Designing a minibinder against a grass B3 domain-containing protein

The target is the B3 domain-containing protein LOC_Os12g40080-like from Andropogoneae, possibly just one domain of it.

Target sequence: MEHVSESDDGSCSSAGFVSSTKRHGVAKPPYMLPWKTTLTDEQRSDVEERLGAIRSEIPAYVAVMKNSNVDSRRMCTLGISSAYAKEYLLGGGGGEKQLSMRMKLRRKDDEWEAGFQDKYGRQQIVGKGWRKFVTDNRLRLGDICLFNLVKNTKMLTMDVHVIRKRSV

Starting binder, 65 residues: QEEEEEEELRVVSDREYERFYNIMRRAARTNPALRRIFDEFMRRVKGGDDDSIAYYMRLFRQVAQ

The predicted pose of the binder on its target:
């Protein structure tokens, strides 16, 4: 039943029929978005192509950069949905307690140490490390970041992949 | 709701957010209209949306009057 008849449809656009990614039960999504976020068809295609190369069993968190994430004139931060953070970053136990910890961001051969915090109902990547990541990687409004959790690390570590906003 | 939210948006500091979160949470305990606003606000921020915080703070103040 979980075989790849969905491949016979010739695309992943058949979401209900894309059970071909199903692996003996409930399939995990290949990535998660912030609540009520919709990618354009072009953005979705770019994200799915990049994710195919990454081959992680942990869903990526995918964010389209907004001014609040990249505006260096402000305190830049990146909100992470509670659904993603609780499931994959906080061990399922994410708390009613306020929490701050370090988070290592890796891209290509470089690393940045940002903060991760779970406070007052929101989970965020914060700190000078995030701001430096934004500057060093020239993140701009509309760029897409794919965050993949790296397993078995002492410090919470995420690999980050960037898809640039297409020029018109 | 409007694109004006993005034009009127100011970056809400962590301290300002904390202060308002506590005010909103407390007021929502006893006022159903404020509770609905607080619940929608929490769905947005728990969804990773930090851009609408100033709007919900303004909306909350208008209803609380």
């Amino acid at each position: 039943m979980e075989h790849v008849s969905e491949s016979d449809d010739g695309s992943c656009s058949s979401a209900g029929f894309v059970s071909s990614t199903k692996r003996h039960g409930v399939a995990k999504p290949p990535y998660m978005l912030p609540w009520k976020t919709t990618l354009t068809d072009e953005q979705r295609s770019d994200v799915e192509e990049r994710l195919g190369a990454i081959r992680s069993e942990i869903p990526a968190y995918v964010a389209v950069m907004k001014n609040s994430n990249v505006d260096s004139r402000r305190m830049c931060t990146l909100g992470i949905s509670s659904a993603y953070a609780k499931e994959y970053l906080l061990g399922g136990g994410g708390g009613e307690k306020q929490l701050s910890m370090r988070m290592k961001l890796r891209r290509k051969d470089d690393e940045w140490e940002a903060g991760f915090q779970d406070k007052y109902g929101r989970q965020q990547i914060v700190g000078k490390g995030w701001r430096k990541f934004v500057t060093d990687n020239r993140l701009r409004l509309g760029d897409i970041c794919l965050f993949n959790l790296v397993k078995n690390t002492k410090m919470l570590t995420m690999d980050v992949h960037v898809i640039r906003k297409r020029s018109v | 709701q409007e694109e004006e939210e993005e034009e009127e948006l100011r970056v809400v500091s962590d301290r300002e957010y904390e202060r308002f979160y506590n005010i909103m949470r407390r007021a929502a305990r006893t006022n159903p209209a404020l509770r609905r606003i607080f619940d929608e606000f929490m769905r947005r921020v728990k969804g990773g949306d930090d851009d609408s915080i100033a709007y919900y703070m303004r909306l909350f103040r208008q209803v609380a009057q």

The target's site includes a loop carrying Y120 and G121, flanked by strand residues K119, R122 and Q124. Other loops supply W35, K66, R74, M75 and G79, and helices add S68 and S82. The binder meets this surface with its second and third helices and adjoining loops.

All structures here are computed, and every effect on binding is a prediction drawn from the modelled interface, not a measurement. Each round mutates the parent, meaning the best binder so far.

Round 1. D50->H replaces a binder loop aspartate that forms a salt bridge with target R122 and a hydrogen bond with Q124. The mutant is predicted to bind better and becomes the parent. The histidine gives up both polar bonds and instead lies against target G79, R122 and Q124, so a ring's close fit may be worth more here than a charge pair.

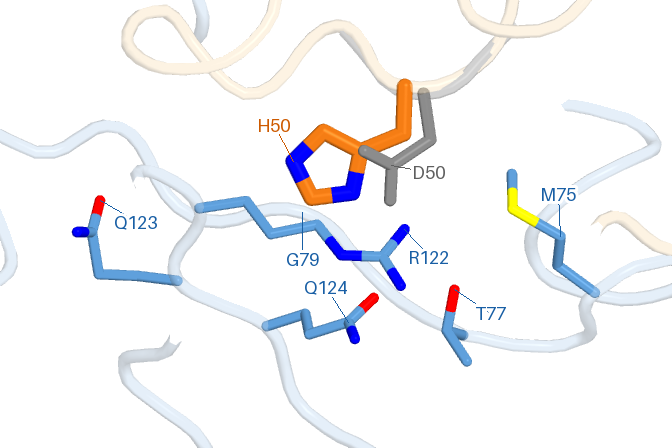
D50->H near target G79, R122 and Q124, with the old side chain in gray, the new one in orange and target residues in blue. Each close-up shows one of several predicted models, with close polar atoms joined by dashes; the text goes by what most predictions agree on, which may be fewer bonds.

Round 2. Y21->W enlarges a ring on the binder's second helix that rests against target Y120. The mutation is predicted to leave binding about as it is, and the parent stays. Tryptophan keeps that contact and hydrogen bonds to the Y120 backbone, while binder L9 gains a backbone hydrogen bond to target R74. Losses between binder V11 and target M75, and binder R44 and target W35, may offset these gains.

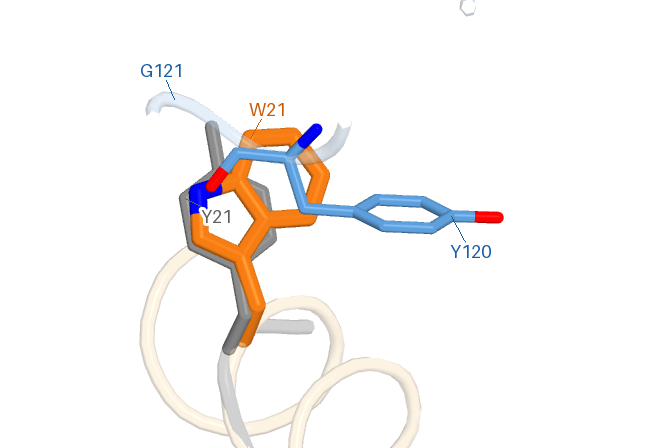
Y21->W beside target Y120 and G121.

Round 3. H50->F swaps the binder ring lying against target G79, R122 and Q124 for a nonpolar one. The predicted effect on binding is negative, so histidine stays. Phenylalanine also reaches target M75, but binder V11 loses M75 and binder V45 loses R122. The larger ring may crowd its neighbors, and histidine probably suits these partly polar surroundings better.

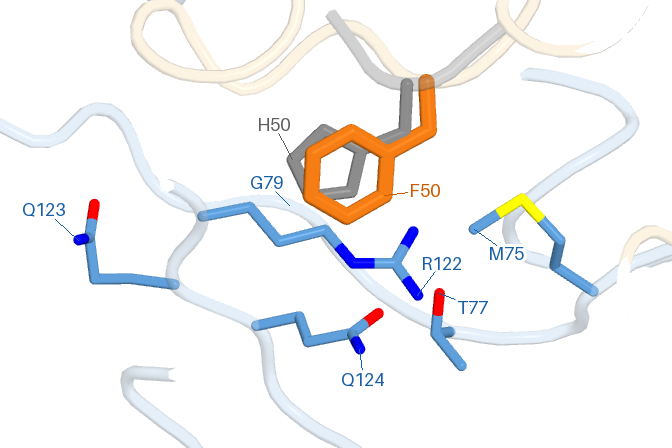
H50->F among target M75, G79, R122 and Q124.

Round 4. Y17->E changes a tyrosine on the binder's second helix that contacts target Y120 and R122 and hydrogen bonds to the Y120 backbone. Binding is expected to get much weaker, and the mutation is dropped. No reliable bound arrangement emerges, which suggests that an acid near R122 cannot replace the tyrosine's fit.

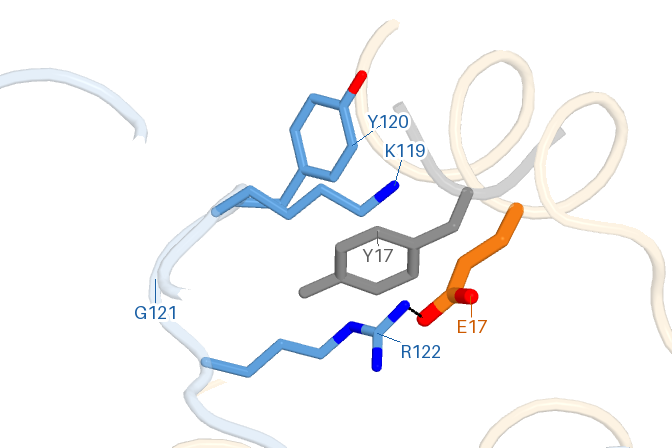
Y17->E with target K119, Y120, G121 and R122.

Round 5. Y17->F removes only the hydroxyl from the same binder tyrosine, which is bonded to the target's Y120 backbone. This is predicted to be a far poorer binder than the parent and is discarded. The ring still meets target Y120 and R122, but the hydrogen bond is gone, as is binder M42's contact with target G121. The hydroxyl appears to hold the helix in register with this loop.

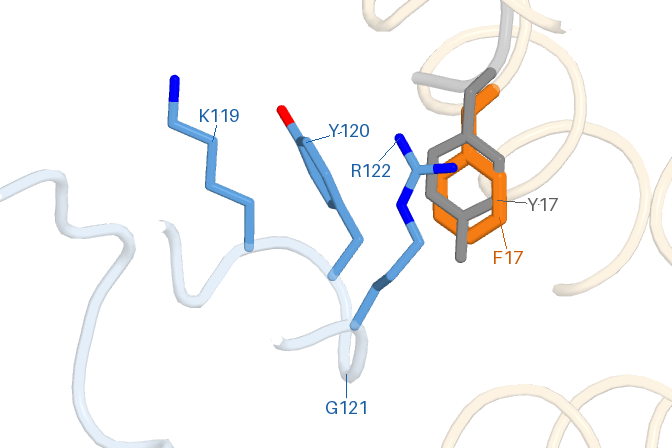
Y17->F beside target Y120 and R122.

Round 6. Q1->S/V11->E/E40->Q alters two binder residues with no lasting target contact, along with loop residue V11, which leans on target R74 and M75. Together they are predicted to strengthen binding, and all three are carried forward. E11 keeps valine's contacts and adds a hydrogen bond to the M75 backbone, while S1 and Q40 stay clear of the target. That bond is a plausible cause, but the mutations are not tested separately.

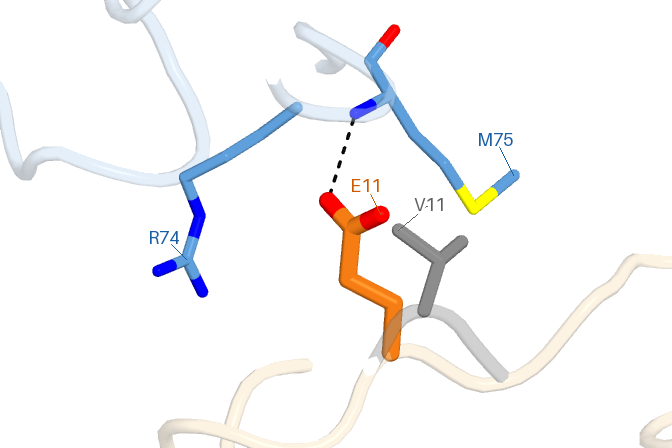
V11->E by target R74 and M75, with the old binder laid onto the new pose.

Round 7. E8->Q neutralizes a binder loop residue that only grazes target R74. The computed effect on binding is neutral, and E8 stays. Glutamine is just as peripheral, so the charge here probably contributes little.

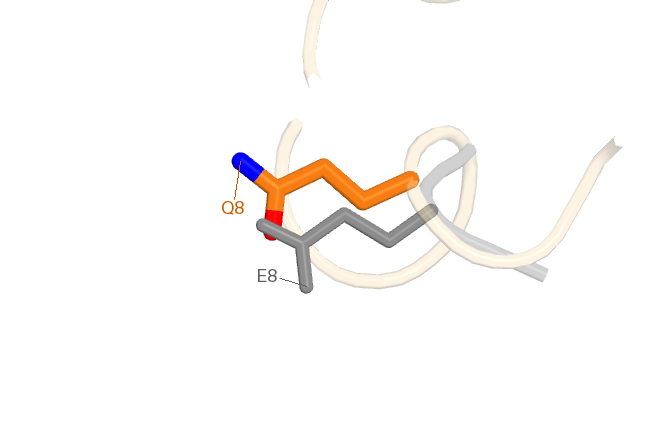
E8->Q, with no target residue close enough to draw.

Round 8. E11->D shortens the binder acid that contacts target R74 and M75 and hydrogen bonds to the M75 backbone. Predicted binding gets stronger, making this the new parent. Aspartate keeps those interactions and adds a salt bridge with R74. The shorter side chain seems to place its carboxylate where it can serve both the backbone and the arginine.

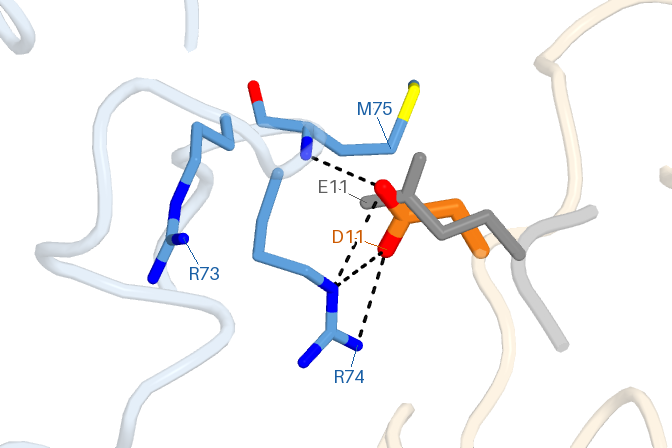
E11->D next to target R73, R74 and M75.

Round 9. R43->E reverses a charge on the binder's third helix, where the arginine lies against target W35. Predicted binding is on par with the parent, which is retained. Glutamate meets W35 too, suggesting that the contact does not depend on the sign of the charge.

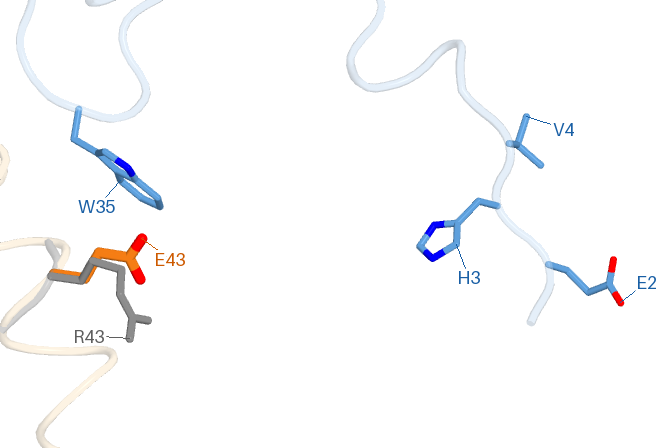
R43->E near target W35, E2, H3 and V4.

Round 10. K46->Q changes a residue on the binder's third helix that touches target S82 and shares a backbone-to-backbone hydrogen bond with it. The mutation is expected to leave binding unchanged and is not kept. Glutamine preserves both interactions, as one might expect when the bond uses only main-chain atoms.

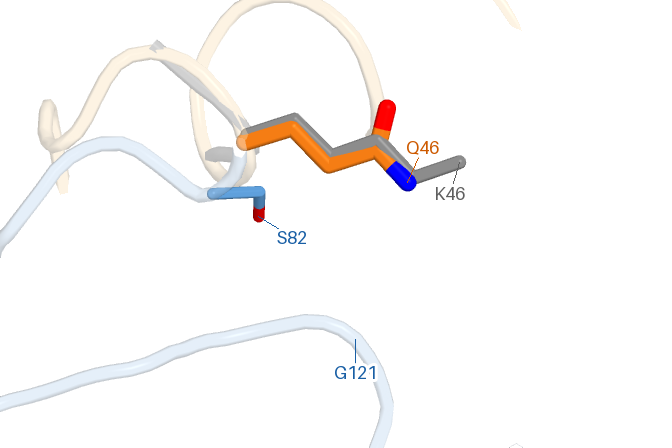
K46->Q near target S82 and G121.

Round 11. D11->S/V12->F/D51->E changes three binder loop residues. D11 bonds to target R74 and the M75 backbone, V12 brushes M75, and D51 forms a salt bridge with K66 and a hydrogen bond with S68. The predicted effect is negative, and the set is dropped. F12 settles against M75 and binder I53 reaches target R122, but S11 hardly meets R74, and binder L9 loses its bond to that arginine. E51 still bonds to S68, yet neither it nor binder D49 has a salt bridge with K66. The lost charge pairs may explain the decline, though no single mutation can be blamed.

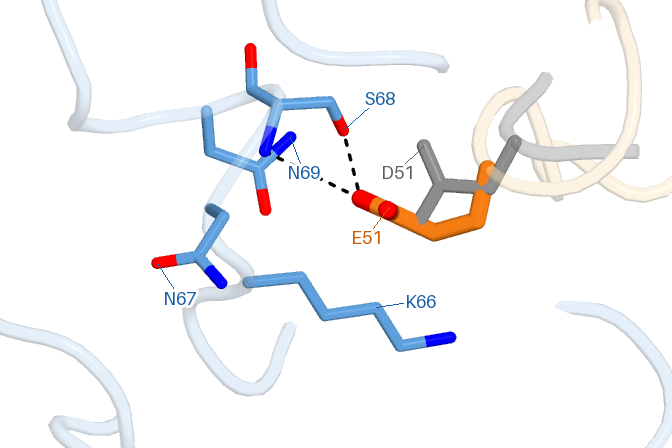
D51->E with target K66, N67, S68 and N69.

Round 12. R25->K exchanges basic residues on the binder's second helix, at a position with no stable target contact. Modelled binding gets neither stronger nor weaker, so the parent stands. Lysine also stays off the target, which probably explains the tie.

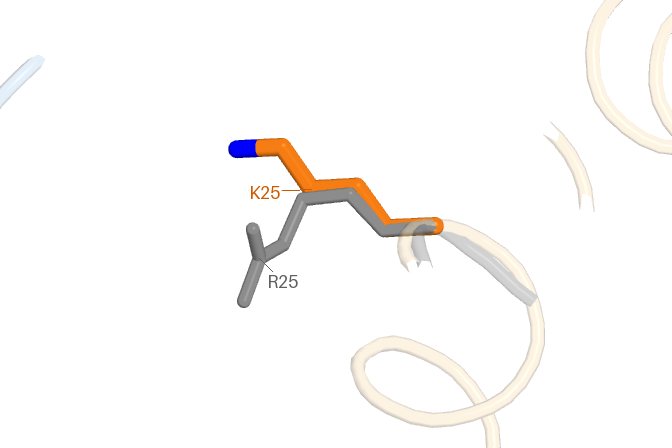
R25->K, with no target residue near enough to show.

Round 13. D49->E lengthens a binder loop acid that touches target W35 and forms a salt bridge with K66. The mutant is predicted to match the parent, and D49 stays. Glutamate keeps the salt bridge but loses W35, so that contact appears dispensable.

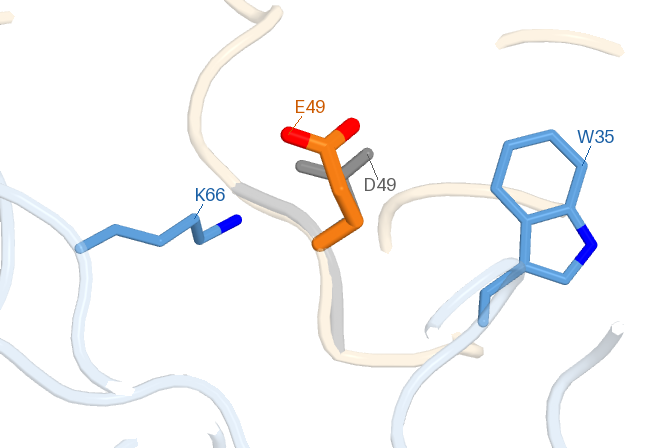
D49->E with target W35 and K66.

Round 14. I23->E puts a charge in place of a hydrophobic residue on the binder's second helix that makes no regular target contact. It is predicted to leave binding much the same and is not adopted. Glutamate likewise sits outside the interface, and this result says little about the binder's own stability.

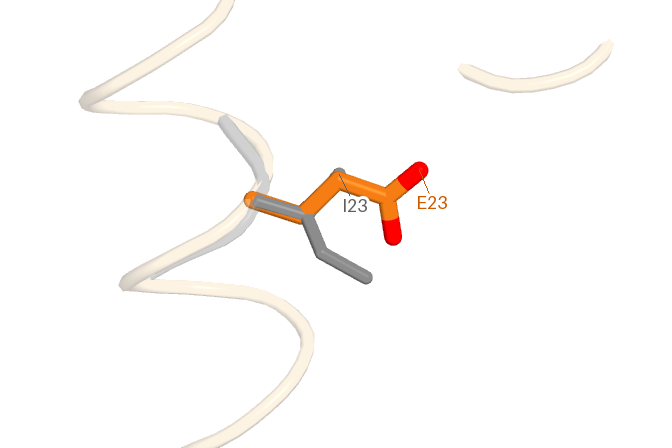
I23->E, with no target residue within drawing range.

Round 15. Y21->L replaces the binder ring resting on target Y120 with a branched aliphatic side chain. The computed effect on binding is negative, so tyrosine stays. Leucine still touches Y120, and binder D14 now does too, but binder M42 loses target G121. Since tryptophan is tolerated, this position seems to need a broad aromatic face.

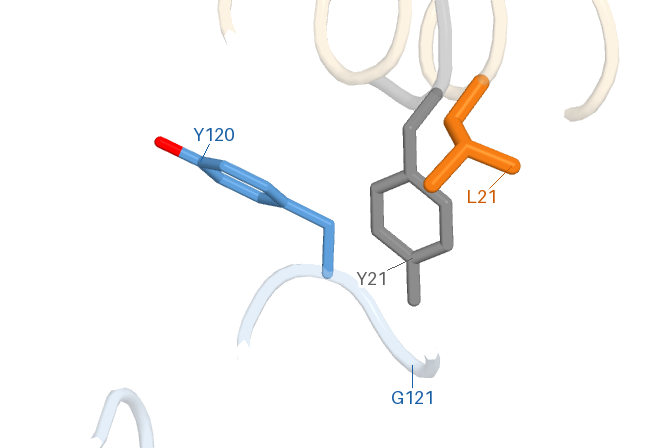
Y21->L beside target Y120 and G121.

Round 16. Y17->M puts a flexible side chain where the binder tyrosine contacts target Y120 and R122 and bonds to the Y120 backbone. Predicted binding gets weaker, and the parent is kept. Methionine touches both residues without the hydrogen bond. Binder V12 gains a backbone bond to target R122 and V45 reaches G121, but the binder's L9, M42 and D51 lose their links to target R74, G121 and K66 respectively. The missing hydroxyl again looks important, though the contacts do not clearly explain why the drop is smaller than phenylalanine's on an earlier parent.

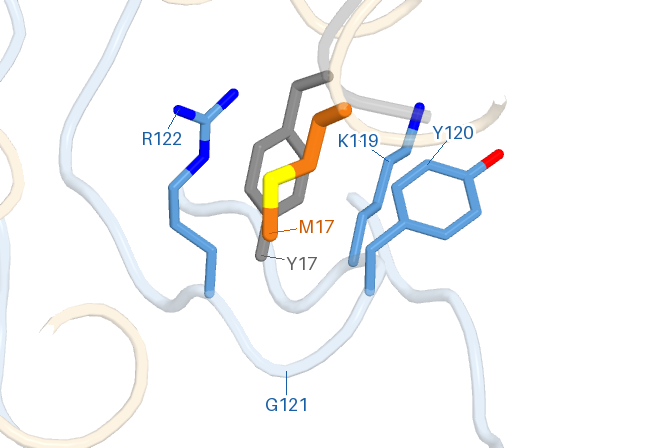
Y17->M beside target Y120, G121 and R122.

Round 17. D51->P replaces the binder loop acid that bonds to target K66 and S68. This is predicted to be a poorer binder than the parent and is set aside. Proline makes no lasting contact, and the binder shifts. Its E6 finds target N67 and R74 and its L9 finds S68, while D11 loses its bonds to R74 and M75. The lost acid, proline's rigid backbone or both could be responsible.

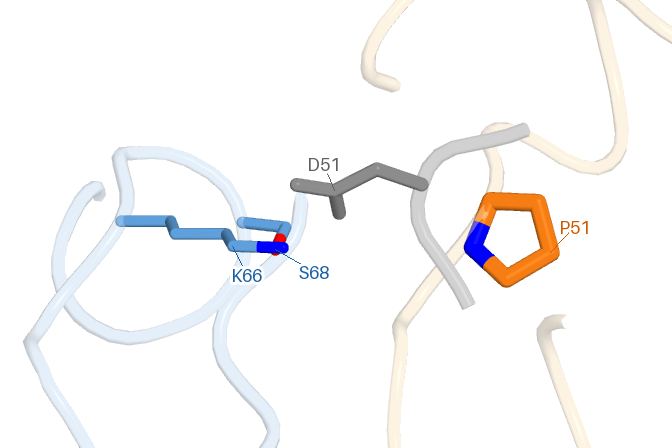
D51->P near target K66 and S68.

Round 18. Y17->K introduces a positive charge at the binder tyrosine that sits against target Y120 and R122. The mutation is predicted to weaken binding greatly and is dropped. As with glutamate, no dependable pose is found. Lysine lacks the ring and its hydroxyl and may also be repelled by R122.

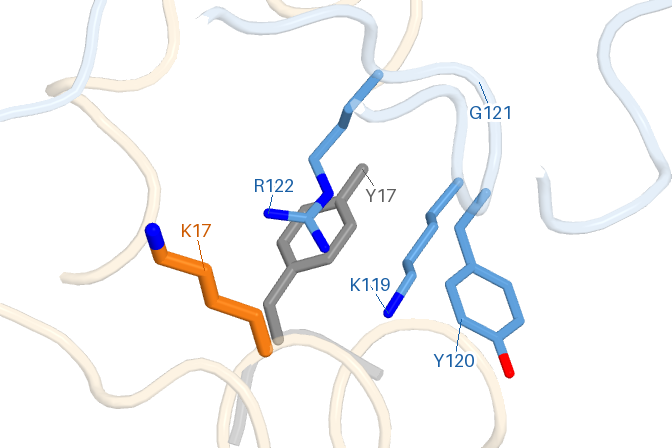
Y17->K with target K119, Y120, G121 and R122.

Round 19. D14->N/E18->Y/Q40->D changes two acids on the binder's second helix, plus Q40, which lies off the interface. D14 forms a salt bridge with target R122, and E18 touches and hydrogen bonds to Y120. The predicted effect is strongly negative, and the parent stays. N14 holds R122 by only a hydrogen bond, Y18 lies against target K119 and Y120 without bonding, and D40 makes no lasting contact. Weakened polar links to this loop are a likely cause, but the mutations' shares cannot be separated.

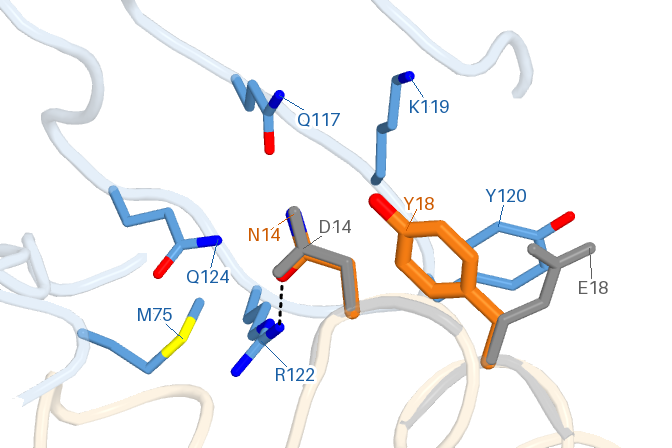
D14->N/E18->Y near target K119, Y120 and R122.

The best design comes from round 8 and differs from the start by Q1->S/V11->D/E40->Q/D50->H. It is predicted to bind far better than the starting binder, with a confidently modelled interface.

Final binder: SEEEEEEELRDVSDREYERFYNIMRRAARTNPALRRIFDQFMRRVKGGDHDSIAYYMRLFRQVAQ

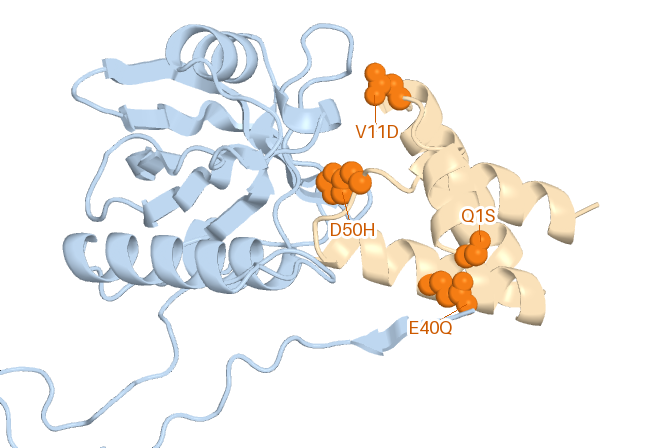
The final complex, with the target in pale blue, the binder in pale orange and side chains that differ from the start as orange spheres.

The predictions favor a binder built around target Y120 and R122. Binder position 17 wants tyrosine, apparently for both its ring and its bond to the Y120 backbone, and position 21 wants an aromatic, either tyrosine or tryptophan. The acids D14 and E18 are worth keeping, although they are tested only within a combined change. In the binder's loops, the predictions favor aspartate at 11 for target R74 and M75, histidine at 50 against G79 and R122, and aspartate at 51 for K66 and S68.

The binder's third helix adds backbone bonds to target S82 and W35, and positions 8, 23, 25, 43, 46 and 49 tolerate the substitutions tried. The predictions argue against replacing Y17, or using leucine at 21, phenylalanine at 50 or proline at 51, and they suggest caution with any new contact that costs an established one nearby.